Target, competence protein ComFB from a Gemmatimonadota bacterium (possibly a single domain of it): MDRRIPRRALHGHHGLDLHGRPARAGAGEGEGGGARRRGVTNVTFEVVQREYAKLRPQLPRFCGCETCRGDVLVFALNRLAPNYVSTPQGEVLVELRLDSDQEKAKLDVALLEGFRKVGLAPRCGARPVQLM

Starting nanobody, numbered sequentially along the chain: QVQLVESGGGLVQAGGSLRLSCAASGRISDDLVFGWFRQAPGKEREFVAAIIWSLGLTYYADSVKGRFTISRDNAKNTVYLQMNSLKPEDTAVYYCAAFDMADFSESASDAAYWGQGTQVTVSS

The two are predicted to dock like this:
């Protein structure tokens, strides 16, 4: 394991294991800046979250609450190929591949479609908007 | 339907500049992504640059970053490719393409509309 590389995690379970639970004790897993928890990480999810944060300010009429954010992320992730990795080296290699502009365009387009669809019918009750 | 017509190609010396235009006509919606692709003889068509029409976000192949700039003019429904510091390796037929955003998830073959292409030749 064990280098100082940036790490992020989508948590799965387990346990044993992995991420998105850096504040958890017990069954297994965490994240954050320094140490990497064991387990399986979906690098596509990590990158899509970062791209959401970059795009969101450019769409000021979008609601932006956690419900709407989650719906946009789900929409985009279900249209994108996952990239599961189990090692920090695998994570770095996938992040480099996804950092090309052509790959970034695919991620951004999937997110923008999600913003458009969620904005037309927000589950949170916000006023529908036609963003594009 | 969208029709795309490229113009502005020609012969230019290495180190020179050229500006390509892609005039779009028909039903232009805010959910289109426009791109430039190029194909040299005997080679596969390759991505050059793209712009998301509604937000103006731009994307470039590594080989052209810093030298080429894609832009748009909403009033003229036109996408431009400003090509600076041209090299002989940039010689190719340049194609404008448009993608519906919902279909832009895989490759250049997902383009809904293509122009006929314009030749760019860079002499050494």
């Amino acid at each position: 394991m064990d280098r100082r590389i940036p790490r992020r995690a989508l948590h799965g379970h387990h346990g044993l294991d992995l991420h998105g639970r850096p504040a958890r004790a017990g069954a297994g897993e965490g994240e954050g800046g320094g140490a990497r928890r064991r387990g399986v990480t979906n690098v596509t999810f990590e990158v899509v979250q970062r791209e959401y944060a970059k795009l969101r300010p450019q769409l000021p009429r979008f609601c932006g609450c956690e419900t709407c954010r989650g719906d946009v992320l789900v929409f985009a992730l279900n249209r994108l190929a996952p990239n599961y990795v189990s090692t920090p080296q695998g994570e770095v290699l996938v992040e480099l591949r996804l950092d090309s502009d052509q790959e970034k365009a695919k991620l951004d387009v999937a997110l923008l479609e999600g913003f458009r669809k969620v904005g037309l019918a927000p589950r949170c009750g916000a006023r529908p908007v036609q963003l594009m | 339907q969208v029709q795309l017509v490229e113009s502005g190609g020609g012969l230019v010396q290495a180190g020179g500049s050229l500006r390509l235009s892609c005039a779009a006509s028909g039903r232009i919606s805010d959910d289109l992504v426009f791109g430039w692709f190029r194909q040299a003889p005997g080679k596969e068509r390759e991505f050059v640059a793209a712009i998301i029409w509604s937000l103006g976000l731009t994307y470039y192949a590594d080989s052209v970053k810093g030298r080429f700039t894609i832009s748009r003019d909403n009033a003229k429904n036109t996408v431009y490719l400003q090509m600076n510091s041209l090299k002989p390796e940039d010689t190719a037929v340049y194609y404008c393409a448009a993608f519906d955003m919902a279909d832009f998830s895989e490759s250049a073959s997902d383009a809904a509309y293509w122009g006929q292409g314009t030749q760019v030749t860079v002499s050494s």

All structures and binding outcomes described here were predicted by computation, and none was measured.

## Candidate 1: positions 30 and 104

The replacements p.Asp30His in CDR1 and p.Phe104Leu in CDR3 were made together in the starting nanobody. Asp30 had rested against target Met132, and Phe104 against Ala105 and Val109 on a target helix. Computed binding went down sharply, and the starting design was retained. No reliable pose was obtained. Leucine may have covered the small hydrophobic side chains of that helix less well than an aromatic ring, but the two replacements could not be assessed separately.

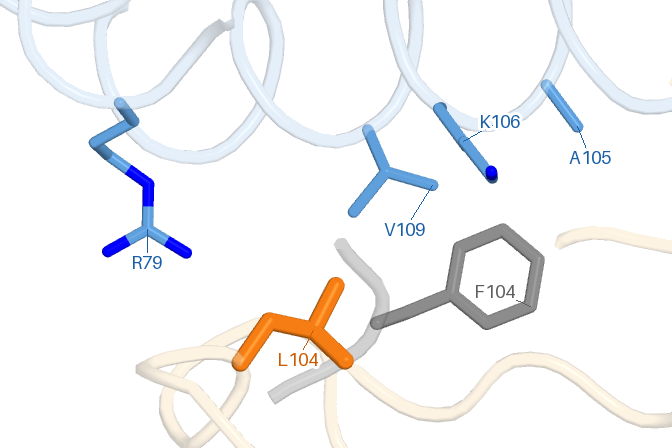
The p.Phe104Leu replacement overlaid on the parent pose near target Ala105 and Val109, with the old side chain in gray, the new one in orange and target residues in blue. Only one of the repeated predictions is pictured each time, with dashes for its possible hydrogen bonds; the text follows the consensus of the predictions, so the two can differ.

## Candidate 2: positions 28 and 106

This candidate combined p.Ile28Thr in CDR1 with p.Glu106Phe in CDR3. Ile28 had made no consistent contact with the target, and Glu106 had only grazed target Lys106. Predicted binding was greatly improved, and both replacements were carried forward.

Thr28 stayed clear of the target, whereas Phe106 packed against target Asp101, Gln102 and Ala105. Binder Leu55 and Leu57 gained contacts with target Gln58 and Asp108, respectively, and binder Phe47 lost its contact with Gln102. A plausible explanation was that the ring covered more of the helix and removed a negative charge near target Asp101, although neither replacement was tested alone.

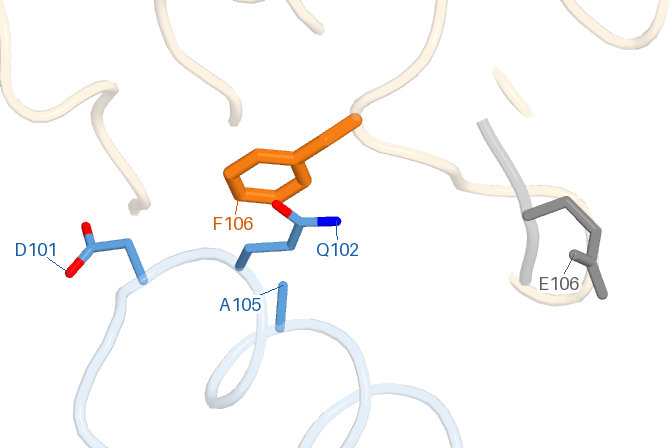
The p.Glu106Phe replacement, with the two binders superposed, beside target Asp101, Gln102 and Ala105.

## Candidate 3: position 57

The single replacement p.Leu57Arg altered a CDR2 residue that had packed against target Asp108. It was predicted to weaken binding substantially and was not kept.

Arg57 formed salt bridges with target Glu51 and Asp108, hydrogen-bonded to Gln58 and packed against target Leu55, while the binder's own Leu55 lost its contact with Gln58. These mostly attractive contacts did not explain the result. The cost of desolvating and ordering a long, charged side chain may have outweighed them.

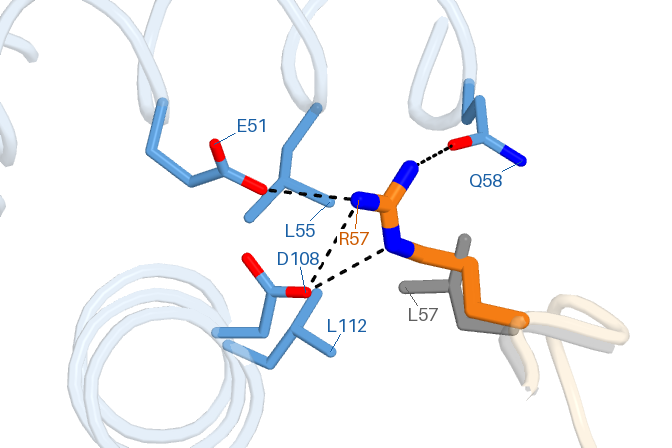
The p.Leu57Arg replacement among target Glu51, Leu55, Gln58 and Asp108.

## Candidate 4: positions 52, 59 and 106

Here p.Ile52Phe and p.Tyr59Gln in CDR2 accompanied p.Phe106Thr in CDR3. Ile52 had touched target Leu112, and Phe106 had covered target Asp101, Gln102 and Ala105. Tyr59 had lain along target Asp101, Lys104, Ala105 and Asp108, with a hydrogen bond to the last of these. The combination was computed to be highly unfavorable and was discarded.

The nanobody could not be placed on the target with confidence. Losing both rings from the helix surface may have been responsible, as may crowding at position 52.

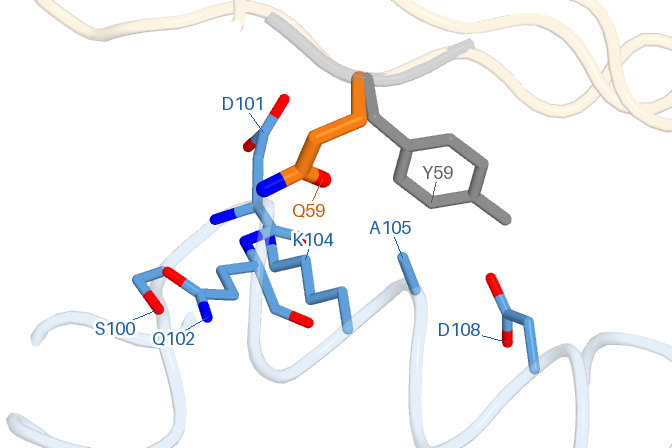
The p.Tyr59Gln replacement overlaid on the parent pose near target Asp101, Lys104, Ala105 and Asp108.

## Candidate 5: position 59

The replacement p.Tyr59Ile was made alone, at the residue that had spanned the target helix from Asp101 to Asp108. Predicted binding was severely reduced, so the tyrosine stayed. No dependable pose emerged. Isoleucine is shorter, branched and unable to form a side-chain hydrogen bond, which suggested that hydrophobic character was insufficient at this position.

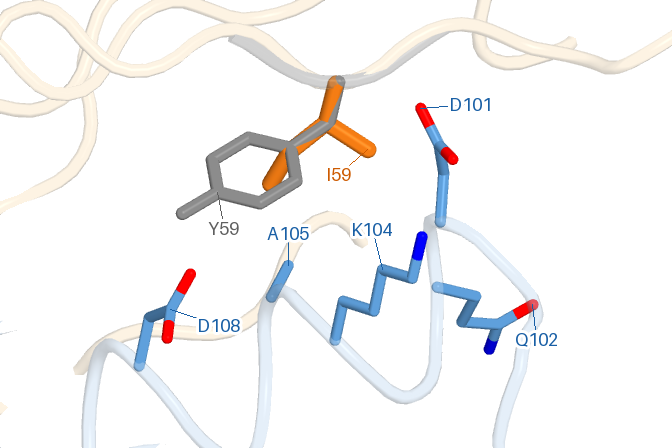
The p.Tyr59Ile replacement overlaid on the parent pose near target Asp101, Lys104, Ala105 and Asp108.

## Candidate 6: positions 55, 59 and 106

This candidate carried p.Leu55Met, p.Tyr59Arg and p.Phe106Met. Binder Leu55, in CDR2, had contacted target Gln58 and Leu112, while Tyr59 and Phe106 had shared the helix surface around target Asp101 and Ala105. Computed binding went down steeply, and none of the replacements was adopted.

The binding mode became uncertain. Arginine could in principle have paired with a nearby target aspartate, but flexible side chains probably substituted poorly for the rigid rings. Individual contributions remained unresolved.

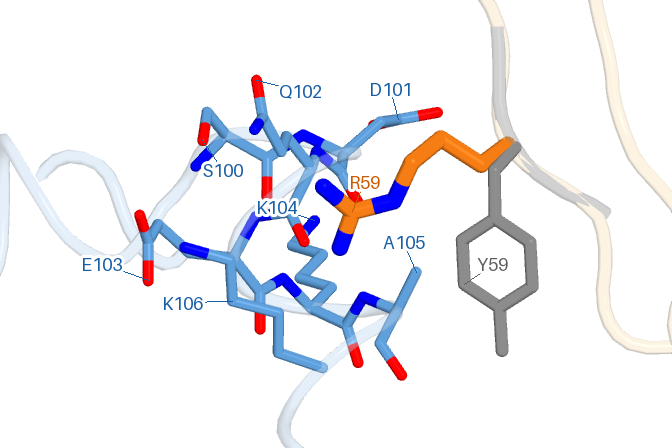
The p.Tyr59Arg replacement overlaid on the parent pose near target Asp101, Gln102, Lys104 and Ala105.

## Candidate 7: position 106

With p.Phe106Tyr, a hydroxyl was added to the ring that had packed against target Asp101, Gln102 and Ala105. The replacement was computed to be unfavorable, and Phe106 was retained.

Tyr106 hydrogen-bonded to the backbone of target Asp101 and Gln102 and packed against Gln102, Ala105 and Lys106. Binder Phe47 and Ile52 picked up contacts with target Gln102 and Val109, respectively, but binder Leu55 and Leu57 lost theirs with Gln58 and Asp108. Accommodating the hydroxyl may have shifted the nanobody at the expense of CDR2 packing.

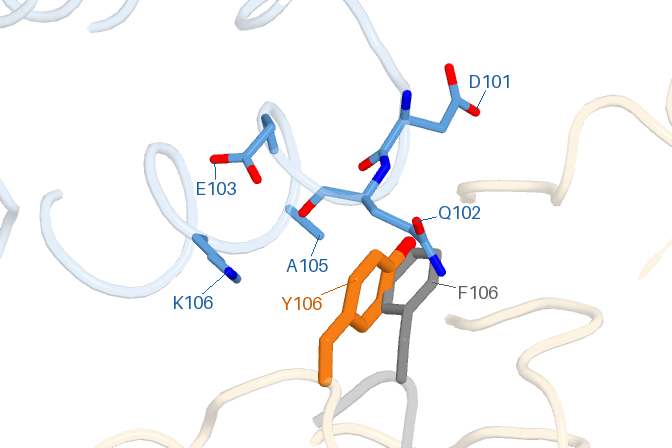
The p.Phe106Tyr replacement beside target Asp101, Gln102, Ala105 and Lys106.

## Candidate 8: position 59

The converse replacement, p.Tyr59Phe, removed the hydroxyl from the residue that had packed along the helix and hydrogen-bonded to target Asp108. This was predicted to weaken binding greatly and was not carried forward. No credible pose was found, even though the ring was preserved. The likeliest inference was that the hydroxyl's bond to Asp108 helped anchor the nanobody, which also fitted the result with isoleucine.

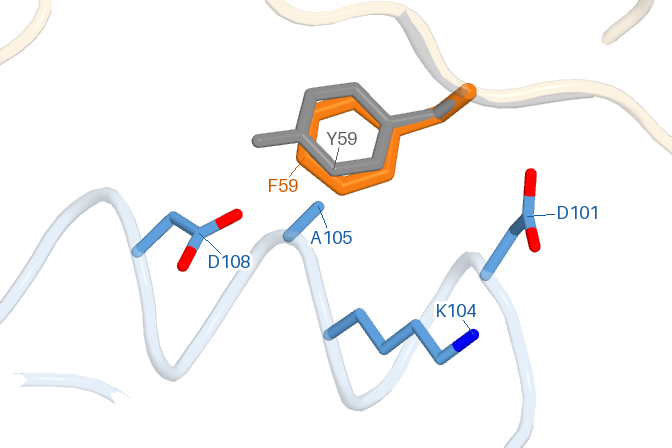
The p.Tyr59Phe replacement overlaid on the parent pose near target Asp101, Lys104, Ala105 and Asp108.

## Candidate 9: positions 57 and 106

Next, p.Leu57Arg was paired with p.Phe106Asn. Leu57 had contacted target Asp108, and Phe106 had contacted target Asp101, Gln102 and Ala105. Predicted binding fell far below that of the best design so far, and the pair was dropped.

Unlike the candidate with Arg57 alone, this one had no well-defined pose. The difference suggested that a small polar amide could not supply the packing of the Phe106 ring.

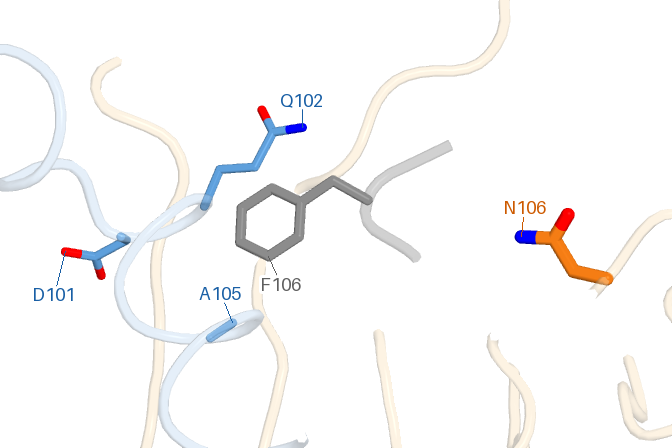
The p.Phe106Asn replacement overlaid on the parent pose near target Asp101, Gln102 and Ala105.

## Candidate 10: positions 57 and 58

Adjacent CDR2 residues were changed by p.Leu57Phe and p.Thr58Val. Leu57 had packed against target Asp108, whereas Thr58 had only brushed target Asp101. Computed binding went down, and both original residues were kept.

Val58 remained peripheral, while Phe57 lay against target Leu55, Gln58 and Leu112 in place of Asp108. Binder Ile52 exchanged target Leu112 for Val109, and binder Phe47 regained Gln102. Binder Leu55 lost Gln58, and Phe106 lost Asp101. The larger ring may have displaced its neighbors, although an effect of Val58 could not be excluded.

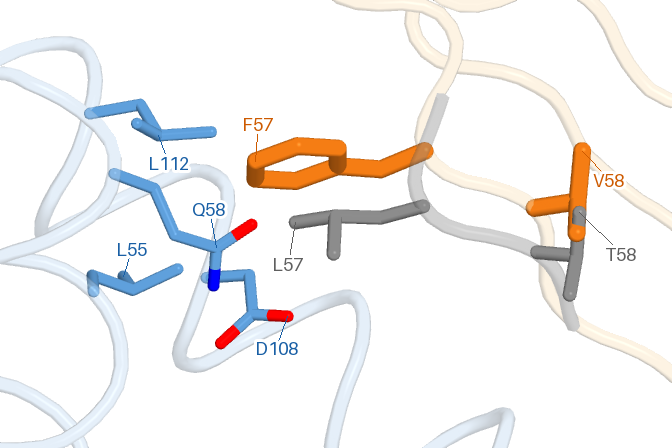
The p.Leu57Phe and p.Thr58Val replacements with target Leu55, Gln58, Asp108 and Leu112.

## Candidate 11: positions 101, 102 and 109

The CDR3 replacements p.Met101Leu, p.Ala102Ser and p.Ser109Ala were introduced together. Met101 had packed against target Val109 and Leu112, Ala102 had lightly touched target Glu113, and Ser109 had had no persistent target contact. Predicted binding was improved, and this candidate became the best design so far.

Ser102 packed against target Glu113, Leu101 made only glancing contacts with target Val109, Leu112, Glu113 and Met132, and Ala109 remained outside the interface. A small polar residue may have suited the neighboring glutamate, but the contacts did not clearly account for the gain, and no single replacement could be credited.

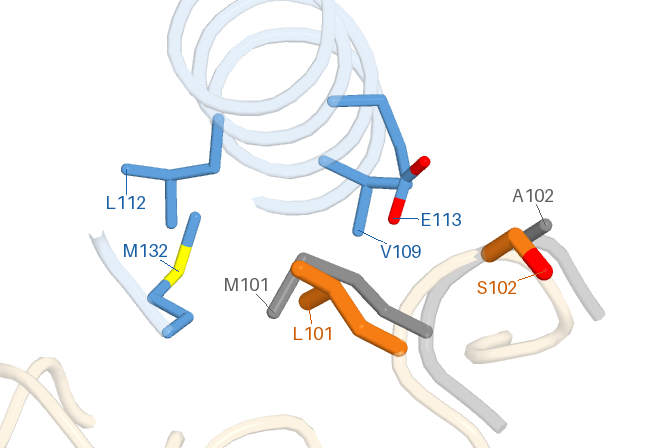
The p.Met101Leu and p.Ala102Ser replacements with target Val109, Leu112, Glu113 and Met132.

## Candidate 12: position 54

In CDR2, p.Ser54Ile changed a residue that had touched Met132 at the target's C terminus. The replacement was predicted to strengthen binding and was carried forward.

Ile54 also packed against Met132. In addition, binder Leu55 gained a contact with target Leu59, and the backbone of binder Ser102 formed a hydrogen bond to target Glu113. The larger nonpolar side chain probably matched the methionine better than serine had, and may have helped seat both loops.

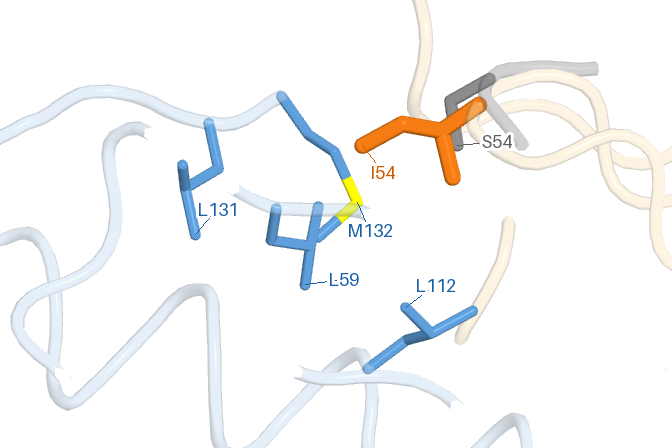
The p.Ser54Ile replacement near target Leu59, Leu112, Leu131 and Met132.

## Candidate 13: positions 57, 59 and 104

This candidate combined p.Leu57Ile, p.Tyr59Met and p.Phe104Tyr. Leu57 had by then come to touch target Leu55 as well as Asp108. Tyr59 had kept its helix packing and hydrogen bond to Asp108, and Phe104 had covered target Ala105 and Val109. The set was computed to be strongly unfavorable and was set aside.

No trustworthy pose was produced. Given the earlier single replacements at position 59, the loss of tyrosine could have been sufficient, so little could be inferred about Ile57 or Tyr104.

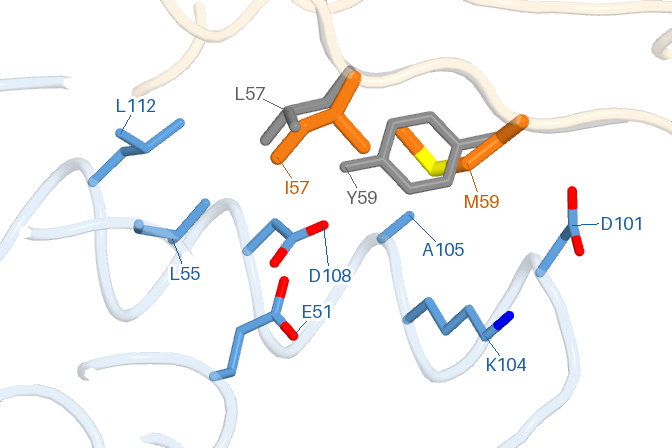
The p.Tyr59Met and p.Leu57Ile replacements overlaid on the parent pose near target Leu55, Asp101, Lys104, Ala105 and Asp108.

## Candidate 14: positions 54, 102 and 106

The reversion p.Ile54Ser was combined with p.Ser102Pro and p.Phe106Gln. Ile54 had packed against target Met132, Ser102 had touched and hydrogen-bonded to target Glu113, and Phe106 had contacted target Asp101 and Gln102. Computed binding went down by a wide margin, and the best design so far was unchanged.

Ser54 still touched Met132, and Gln106 retained only Gln102. Pro102 packed against Glu113 without the hydrogen bond, consistent with proline's lack of a backbone NH. Each replacement plausibly contributed, in unknown proportions.

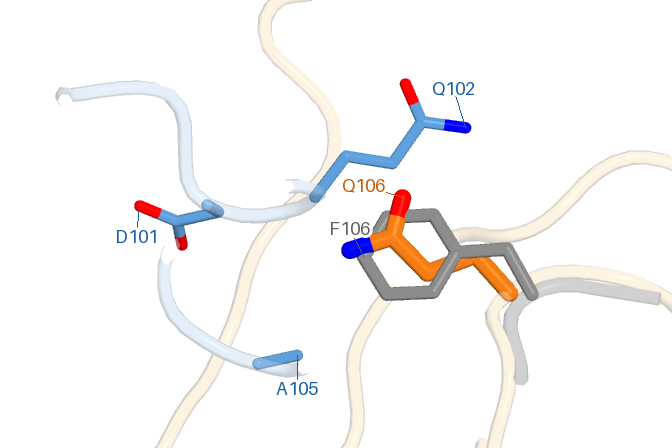
The p.Phe106Gln replacement beside target Asp101, Gln102 and Ala105.

## Candidate 15: position 57

The replacement p.Leu57Phe was tested alone, at the residue that had packed against target Leu55 and Asp108. Predicted binding was reduced, and leucine was retained.

Phe57 preserved both contacts and added target Gln58, but binder Leu55 lost target Leu59. Binder Leu55 had also lost a contact with Arg57 and with the earlier Phe57, suggesting that larger side chains here disturbed neighboring CDR2 packing.

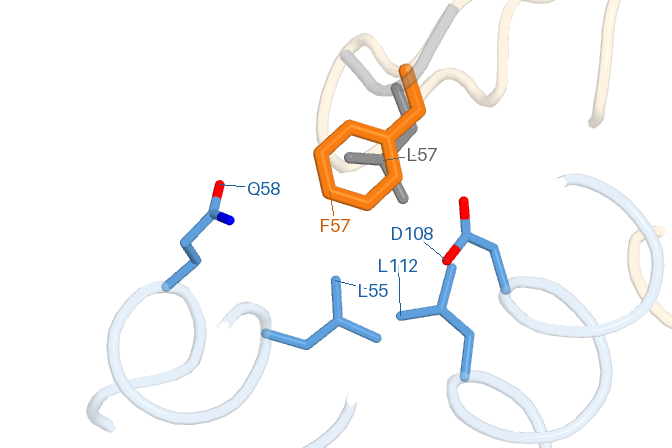
The p.Leu57Phe replacement among target Leu55, Gln58, Asp108 and Leu112.

## Final design and target preferences

Candidate 12 was the best design overall, with a confidently modelled interface and predicted binding far above that of the starting nanobody. It carried p.Ile28Thr, p.Ser54Ile, p.Met101Leu, p.Ala102Ser, p.Glu106Phe and p.Ser109Ala.

Final sequence: QVQLVESGGGLVQAGGSLRLSCAASGRTSDDLVFGWFRQAPGKEREFVAAIIWILGLTYYADSVKGRFTISRDNAKNTVYLQMNSLKPEDTAVYYCAAFDLSDFSFSAADAAYWGQGTQVTVSS

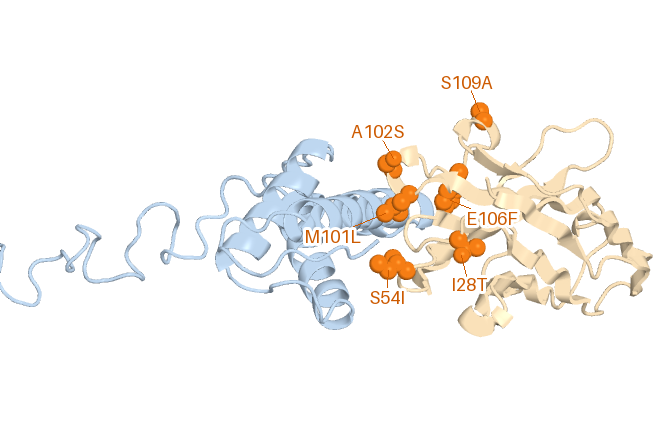
The whole final complex, with the target in pale blue, the binder in pale orange and the side chains that differ from the start as orange spheres.

The predictions favored aromatic coverage of the target helix around Ala105. Binder position 59 called for tyrosine, probably for both its ring and its hydrogen bond to target Asp108. Position 106 did best with phenylalanine against target Asp101 and Gln102. Phe104 covered target Ala105 and Val109, although it was never varied alone. Two untested framework residues also engaged target Asp101, Tyr60 through a backbone hydrogen bond and Lys65 through a salt bridge.

Elsewhere in CDR2, the favored design used medium-sized aliphatic side chains: Ile52 against target Leu112, Ile54 against Met132, Leu55 against Gln58 and Leu59, and Leu57 against target Leu55 and Asp108. In CDR3, Leu101 packed against target Glu113 and Met132, and Ser102 offered a backbone hydrogen bond to Glu113.

The predictions disfavored every tested substitute for Tyr59, arginine or phenylalanine at position 57, and tyrosine at position 106. Nonaromatic residues at 106 and proline at 102 also appeared best avoided, though that evidence came from combined replacements. Additional salt bridges or hydrogen bonds did not improve predicted binding when they came with a loss of existing CDR2 packing.